# Fitting a nanobody around a loop phenylalanine

A phenylalanine on a loop is the landmark of this site on a bacterial muconolactone isomerase domain-containing protein. Nearby lie a glutamate-rich helix and backbone groups available for hydrogen bonding. Every structure and binding outcome here is computed; none is measured.

Target: MKYLVIGNEGPGFFSSDEAIEIIENVVLPAFEELEELETEGSLVGGVPVGERSLAFIIEADSHDDVDRTLRSLPMWGAMEWEVTPLQDFELRTQQEREILKDLKKKS

Starting nanobody: EVQLVESGGGLVQTGDSLRLSCAASGSSISKKDLAWFRQAPGKQRELVARVFRAGGTKYADFAKVRFTISRDTAKQTVYLQMSSLRPEDTAVYYCAVKIGDDIYWGQGTQVTVSS

In silico complex, binder last:
């Protein structure tokens, strides 16, 4: 199943020293894990241009698997996450054709 | 506009506990990056503890076991609970909030820990 994942605005920094430490120990390790998931083919997406956020689609077998994957990211506690299950276009096309068929019968 | 007012500092003895408060006005502190910093005489201002906008926390090494940062959005207040205080904790403590690209600082509260 496919899930749309949005990681909202990343952490603010109070000083250059703090930014260095968070980038080295939280941000870069999180991106390394995301790149590995992308290389494995279970994730596609990136960083919205000009934003400090994440936007990707992940393939997983269950909601529990998505939650486990996101919770393993070093940035889990530093970002706000939204997860939306996605329906395939083909299935939705079929549903819309059935709706159209029913509406034409009633008119 | 945004104002931060620290309170709860004072003179205490080694081993004492102290809770600092930071009252915020002019903007909500909900889902904001918040921090406590300190500055001892002749030293640079240094991070003590922070709360990420998503609720995670991070502490300086000297604070990891002894200090706890928290926020109360209903009271618009940031707290720093300090325990097992030591003379090296003597400093002016500042709270800070980041809103957009701007950082707002309080005026600070003095903490003095005697031997």
């Amino acid at each position: 199943m496919k899930y749309l994942v949005i990681g909202n605005e990343g952490p603010g920094f109070f000083s250059s020293d703090e930014a260095i430490e968070i980038i080295e120990n939280v941000v870069l390790p999180a991106f390394e894990e995301l790149e590995e998931l992308e290389t494995e083919g279970s994730l596609v997406g990136g960083v919205p241009v000009g934003e400090r956020s994440l936007a990707f689609i992940i393939e997983a077998d269950s909601h529990d698997d998505v939650d486990r994957t996101l919770r393993s990211l070093p940035m889990w506690g530093a970002m706000e996450w939204e997860v939306t299950p996605l329906q395939d276009f083909e299935l939705r096309t079929q549903q819309e054709r059935e709706i159209l068929k029913d509406l034409k019968k009633k008119s | 506009e945004v104002q931060l007012v620290e309170s709860g500092g004072g003179l205490v003895q080694t081993g004492d506990s102290l809770r600092l408060s930071c009252a915020a006005s002019g903007s909500s502190i909900s889902k904001k990056d918040l921090a406590w910093f300190r500055q001892a005489p002749g030293k640079q201002r240094e991070l003590v503890a922070r709360v990420f906008r998503a609720g995670g926390t991070k502490y300086a090494d000297f604070a990891k076991v002894r200090f706890t940062i928290s926020r109360d959005t209903a009271k618009q207040t940031v707290y720093l609970q300090m325990s097992s205080l030591r003379p090296e904790d003597t400093a002016v403590y500042y709270c800070a909030v980041k809103i957009g690209d701007d950082i707002y600082w309080g005026q600070g509260t003095q903490v003095t820990v005697s031997s």

Numbering runs sequentially along each chain rather than by an antibody scheme. The landmark is target F14. Every swap is in the binder, and each mutant is built from and compared with the best design so far.

## Around the target's E9–F14 loop

Binder R50 hydrogen-bonds to the target's G12 backbone, rests against F14 and forms a salt bridge with E18. Binder F52 contacts target P11, I22 and A78. Before I order R50I/F52V, does it hurt binding?

Prediction: Yes, modelled binding suffers. No reliable pose emerges, but isoleucine cannot make arginine's polar contacts and valine offers less surface than phenylalanine. Either could matter.

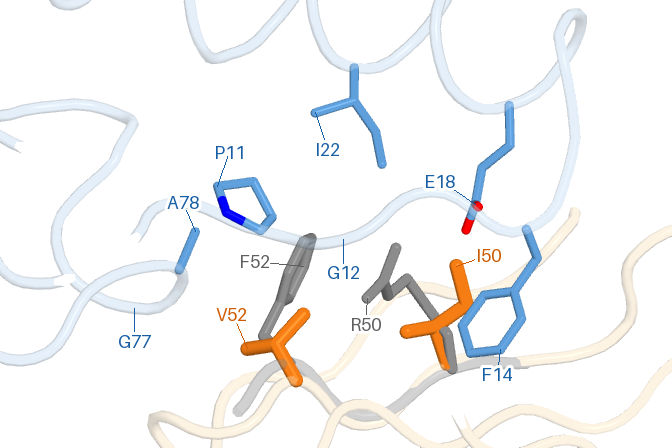
R50I/F52V overlaid on the earlier pose, with old side chains gray, new ones orange and target residues, including P11, F14 and E18, blue. Throughout, dashed lines are the polar contacts of just the one model drawn; only those that persist from model to model count as bonds in the text.

Binder R50 links target G12 and E18, while binder G55 only grazes target G77. Is binding worse or better with R50V/G55S?

Prediction: Worse, by computation, with an uncertain pose. Losing arginine's hydrogen bond and charge is a plausible cause, though the serine may contribute.

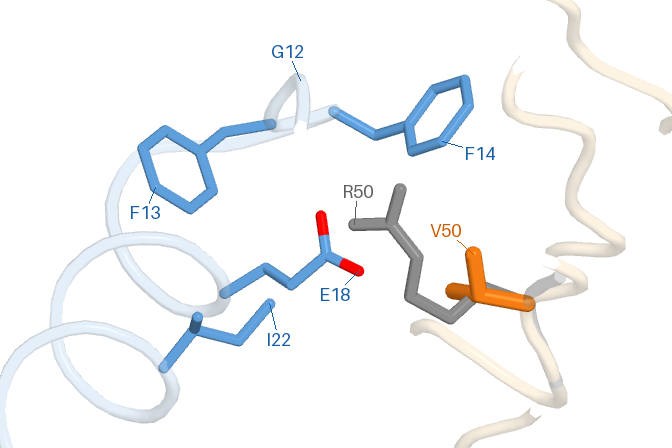
R50V overlaid on the earlier pose, near target G12, F14 and E18.

Binder D33 and A35 both touch target F14, and D33 also bonds to the target's G12 backbone. Is D33S/A35E a neutral change?

Prediction: No, it is expected to be detrimental. The model settles on no clear placement. Serine may fall short of G12, and glutamate may crowd F14 with an unwelcome charge.

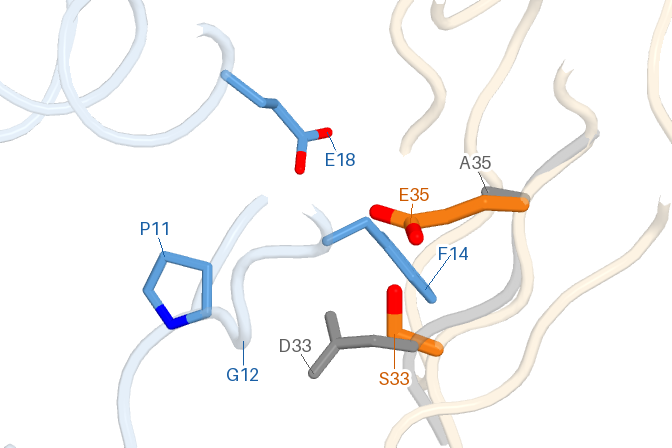
D33S/A35E overlaid on the earlier pose, near target G12, F14 and E18.

Binder R50 lies against target F14, which binder V97 hardly reaches. Which binds more strongly, R50G/V97S or the starting design?

Prediction: The starting design is predicted to be stronger. The mutant's pose is unresolved. Glycine removes all of arginine's side-chain contacts, and serine might separately unsettle the base of CDR3.

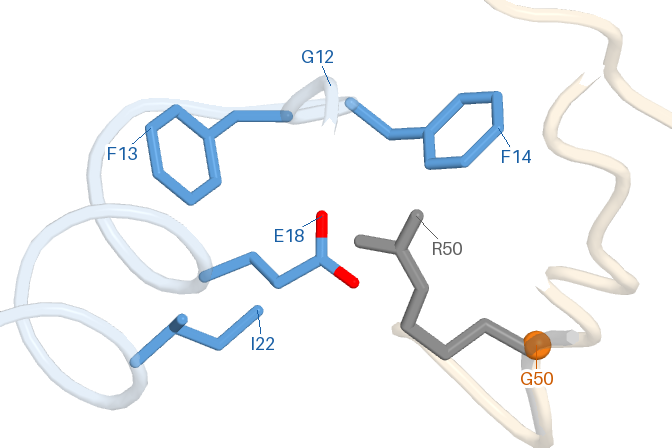
R50G overlaid on the earlier pose, near target G12, F14 and E18.

Binder R53 forms a salt bridge with target E9, while binder G100 has no lasting contact. Can I order R53H/G100S without worrying about losing binding?

Prediction: Yes, computed binding improves, and both swaps carry forward. H53 still touches target E9 and hydrogen-bonds to the backbones of E9 and A78, while S100 makes no steady contact. Bridging two target segments may outweigh the lost salt bridge, although neither swap is tested alone.

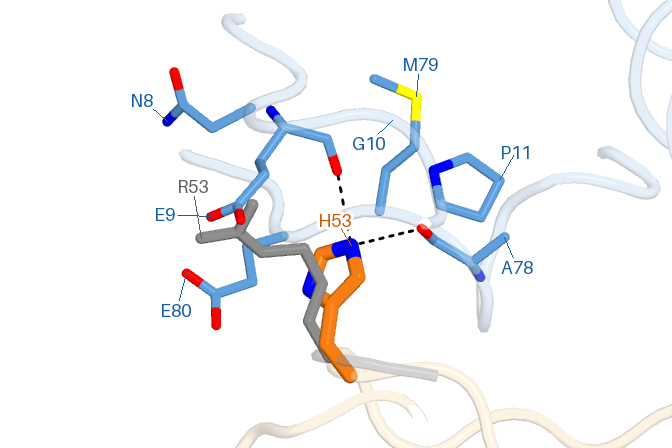
R53H beside target E9, A78 and E80.

Binder R50 and K98 both contact target F14, bonding to the target backbone at G12 and F13 respectively. Before R50Y/K98F goes on the order sheet, does it hurt binding?

Prediction: Yes, predicted binding suffers badly, and no dependable pose remains. Two rigid rings probably cannot reproduce the polar contacts of these flexible, positive side chains.

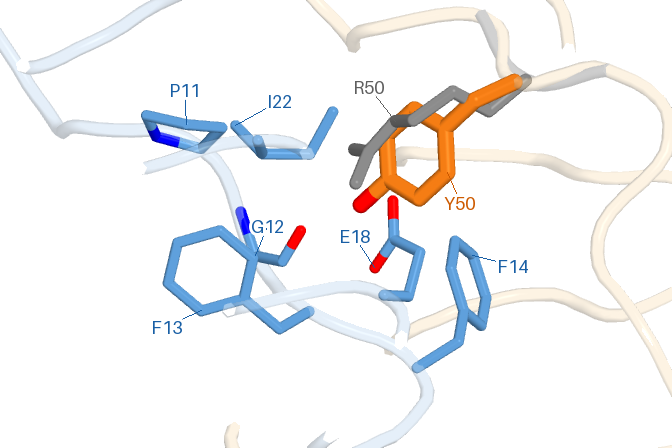
R50Y overlaid on the earlier pose, near target G12, F13, F14 and E18.

## CDR1, CDR2 and the target's helices

Binder D33 bonds to target G12, and binder G55 skims target G77. Is binding worse or better with D33S/G55D?

Prediction: Much worse in the model, with no trustworthy pose. Serine may lose the backbone bond, while aspartate may restrict CDR2 and adds negative charge near an acidic target.

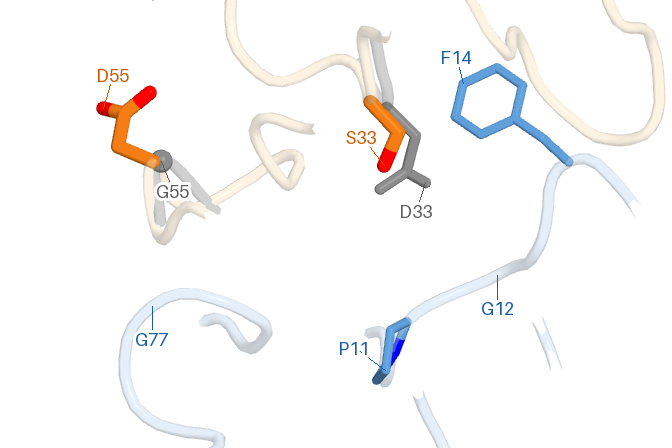
D33S/G55D with target G12, F14 and G77.

Binder K31 now only brushes target E80. Binder K58 touches target I22 and forms a salt bridge with E21. Is K31N/K58Y neutral for binding?

Prediction: No, it is predicted to be beneficial, and both swaps are kept. Y58 lies along target E21, I22, N25 and V26, hydrogen-bonding to E21 and N25, while N31 has no steady partner. Binder F37 also gains contact with target E18. Tyrosine's broad ring and polar tip plausibly suit this mixed helical surface, though the gain belongs to the pair.

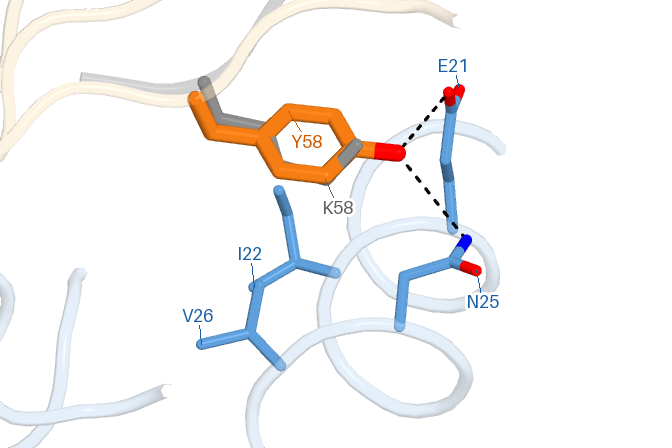
K58Y against target E21, I22, N25 and V26.

Binder D33 bonds to target G12, and binder G56 pairs backbone to backbone with target G77. Which binds more strongly, D33S/G56L or the best design so far?

Prediction: The best design so far, by a wide computed margin. L56 keeps the backbone bond and touches target G77 and A78. S33 retains target F14 but loses the G12 bond. That loss could explain why each D33S mutant fares poorly, although each carries another swap.

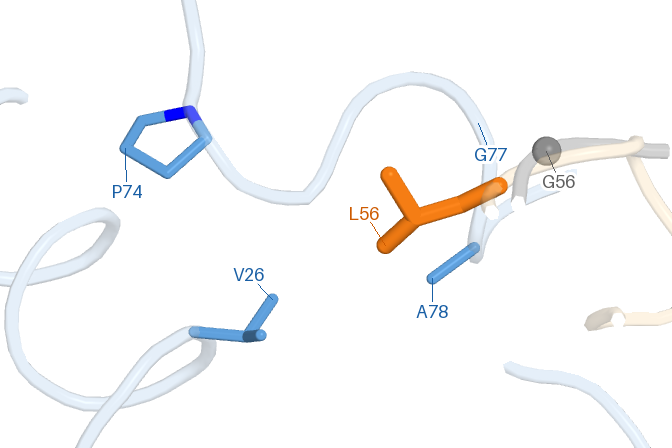
G56L beside target V26, G77 and A78.

Binder L34 scarcely meets target F14, while binder F52 nestles among target P11, I22, G77 and A78. Can I order L34D/F52Y without risking binding?

Prediction: No, binding is expected to drop. Y52 keeps only P11 and A78, and binder D33 loses its bond to target G12. The added hydroxyl may fit poorly, and D34, still marginal to the interface, puts charge where nanobodies usually have a hydrophobic core residue.

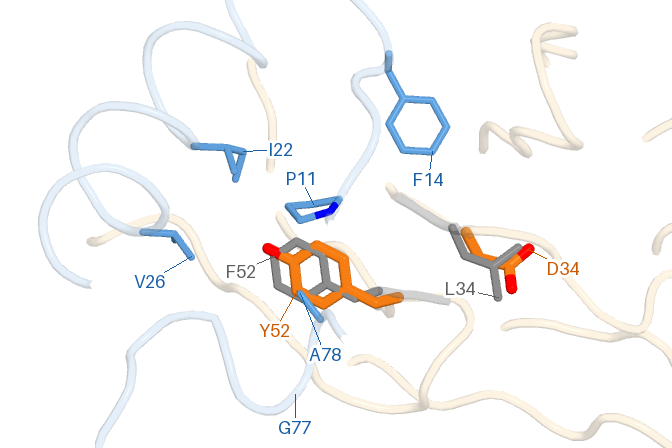
L34D/F52Y with target P11, F14, I22 and A78.

Binder D33 bonds to target G12 and, like binder I103, touches target F14. Before I order D33E/I103V, does it hurt binding?

Prediction: No, it actually helps in the model, and both swaps carry forward. E33 preserves aspartate's contacts and adds packing against target P11 and G12. V103 still touches F14, though binder K98 no longer does. Glutamate's extra methylene may fit the loop better, but valine's share is unknown.

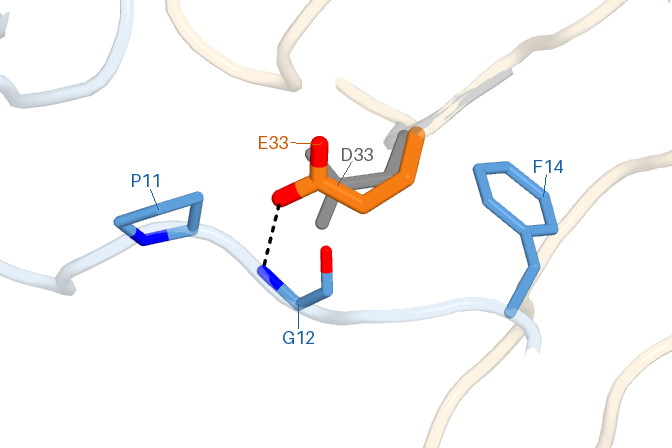
D33E beside target P11, G12 and F14.

Binder G55 grazes target G77, and binder Y58 hydrogen-bonds to target E21 and N25. Is binding worse or better with G55T/Y58F?

Prediction: Far worse, as modelled. F58 keeps the helix packing but loses both hydrogen bonds. T55 gains a backbone bond to G77, while binder A54 leaves target A78 and M79. The missing hydroxyl, a shifted CDR2 or both may be responsible.

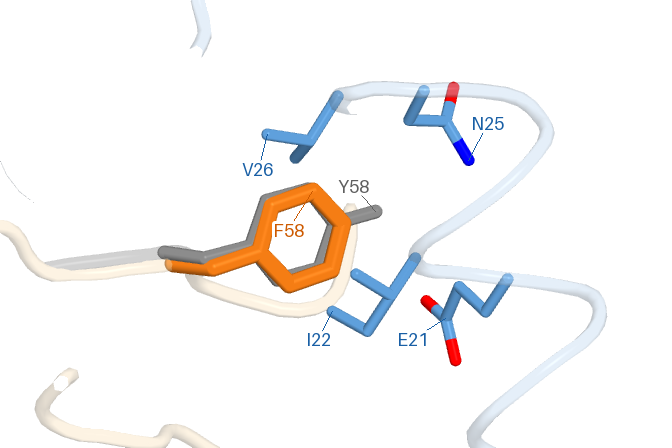
Y58F against target E21, I22, N25 and V26.

Binder G56 shares a backbone hydrogen bond with target G77, and binder V97 hardly meets target F14. Is G56S/V97Q a neutral change?

Prediction: No, it is computed to be highly detrimental. S56 touches G77, but the backbone bond passes to binder A54. Q97 remains peripheral, and binder E33 loses packing on target P11 and G12. Either swap may be displacing the binding loops.

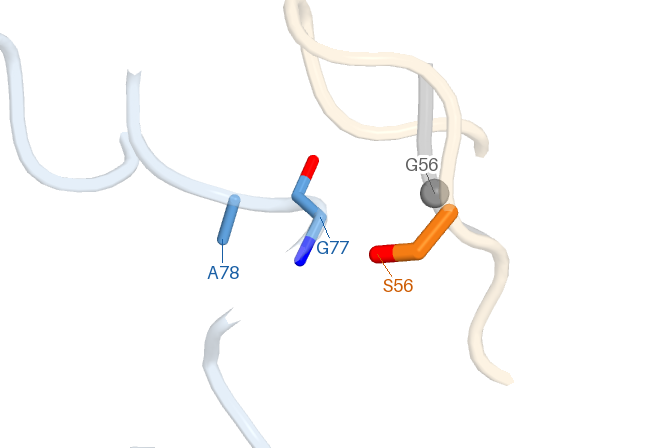
G56S beside target G77 and A78.

Binder G55 sits at the fringe of target G77, while binder Y58 covers target E21, I22, N25 and V26. How does G55R/Y58L rank against the best design so far?

Prediction: The best design so far is expected to bind much more strongly. The mutant has no convincing pose. Leucine lacks tyrosine's ring and hydroxyl, and arginine may strain a turn that favors glycine.

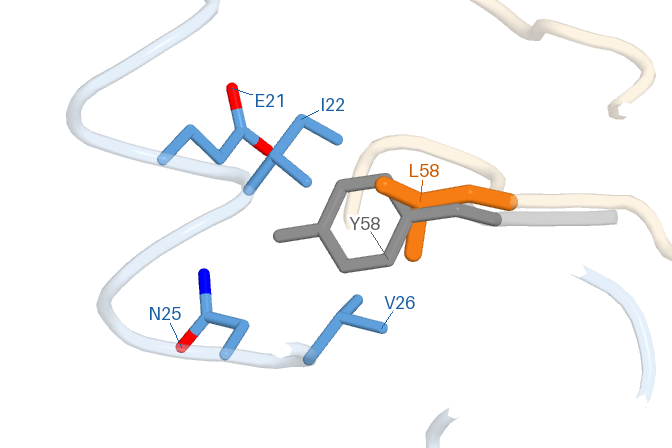
Y58L with target E21, I22, N25 and V26.

## The F14 pocket and its rim

Binder E33 fits against target P11, G12 and F14, and binder A54 against target A78 and M79. Can I order E33I/A54D without losing binding?

Prediction: No, predicted binding falls sharply, and the placement is uncertain. Isoleucine's side chain cannot hydrogen-bond to G12, and aspartate probably suits alanine's small nonpolar contact poorly.

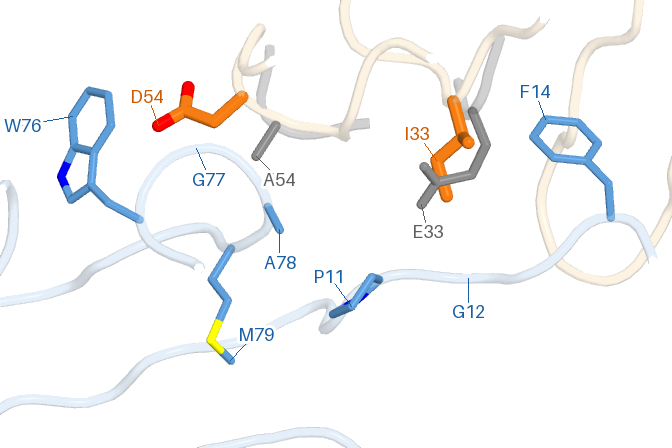
E33I/A54D with target P11, G12, F14, A78 and M79.

Binder L34 only brushes target F14. Binder R50 now touches target F14 and I22 while holding G12 and E18. Before I order L34I/R50T, does it hurt binding?

Prediction: Yes, modelled binding suffers greatly. I34 stays marginal, T50 has no stable target contact, and binder E33 sits close to the like-charged target E18. Arginine may therefore offset neighboring acids as well as reach the loop.

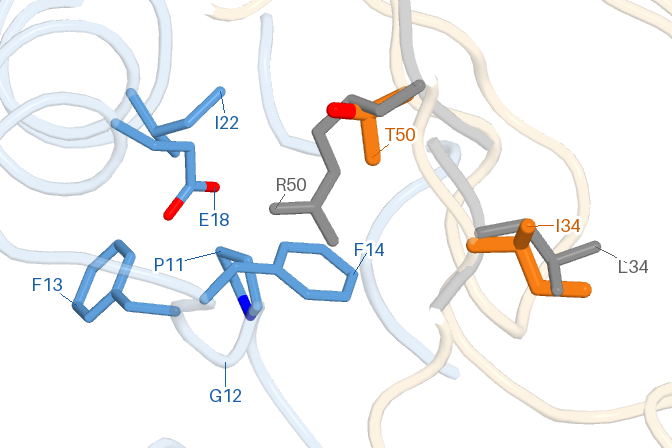
L34I/R50T with target G12, F14, E18 and I22.

Binder H53 bonds to the target backbone at E9 and A78, and binder K98 does so at F13. Is binding worse or better with H53Y/K98V?

Prediction: Worse, according to the model. Y53 still touches target E9 and E80, and V98 meets target F14, but those backbone bonds disappear. Packing alone seems a poor substitute.

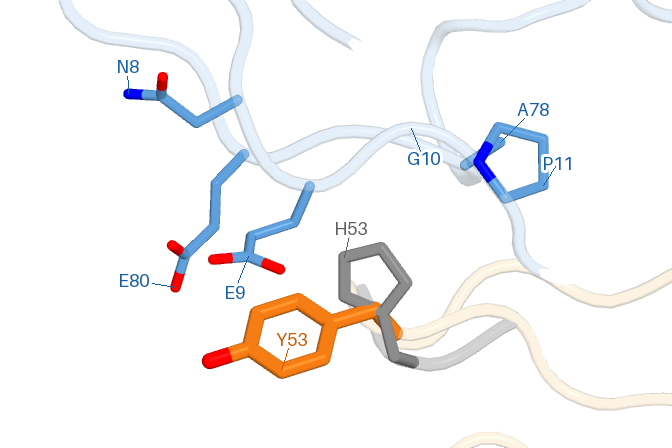
H53Y beside target E9, A78 and E80.

Binder A35 and A96 each present a methyl group to target F14. Is A35Y/A96T neutral for binding?

Prediction: No, it is predicted to be very detrimental. Both new residues touch F14, and Y35 reaches target E18, but binder E33 loses its hold on target P11 and G12, including the hydrogen bond. The added bulk probably keeps the loop from seating fully.

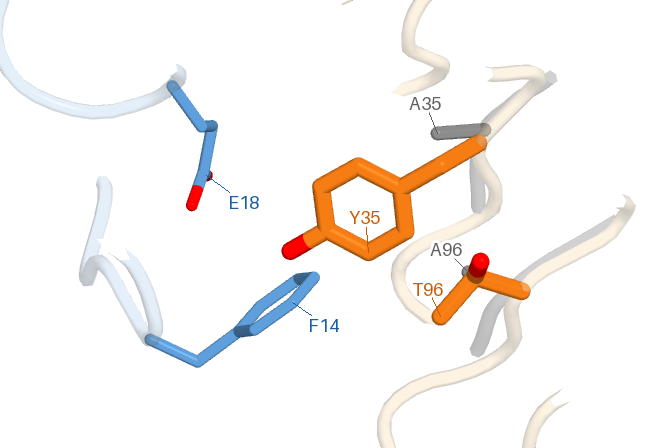
A35Y/A96T beside target F14 and E18.

## The whole interface

The best design overall carries K31N/D33E/R53H/K58Y/G100S/I103V. It is predicted to bind far better than the start, with a confidently modelled interface.

Final nanobody: EVQLVESGGGLVQTGDSLRLSCAASGSSISNKELAWFRQAPGKQRELVARVFHAGGTYYADFAKVRFTISRDTAKQTVYLQMSSLRPEDTAVYYCAVKISDDVYWGQGTQVTVSS

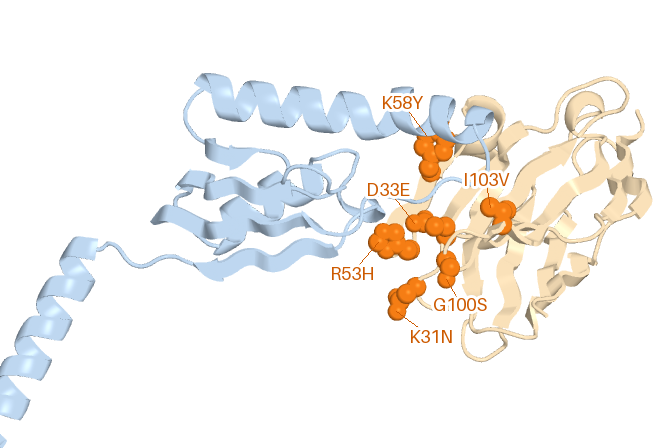
The final complex, with the target pale blue, the binder pale orange and side chains that differ from the start as orange spheres.

The predictions favor a roomy, nonpolar pocket for target F14, lined by binder A35, F37, A96 and V103. Around it, they favor polar side chains that reach the target's backbone: E33 and R50 for target G12, K98 for target F13, and H53 for target E9 and A78. Binder R50 also supplies a positive partner for target E18.

Along the helices, they favor an unadorned phenyl ring at binder position 52 and a tyrosine at 58 that both packs and hydrogen-bonds. Small residues at binder positions 54–56 appear to let CDR2 lie close to target G77–M79.

Because the swaps come in pairs, lessons about single positions remain inferences. Within that limit, the predictions argue against replacing binder R50, putting serine or isoleucine at 33, enlarging the pocket alanines, replacing the CDR2 glycines, or trading hydrogen bonds for hydrophobic contact alone.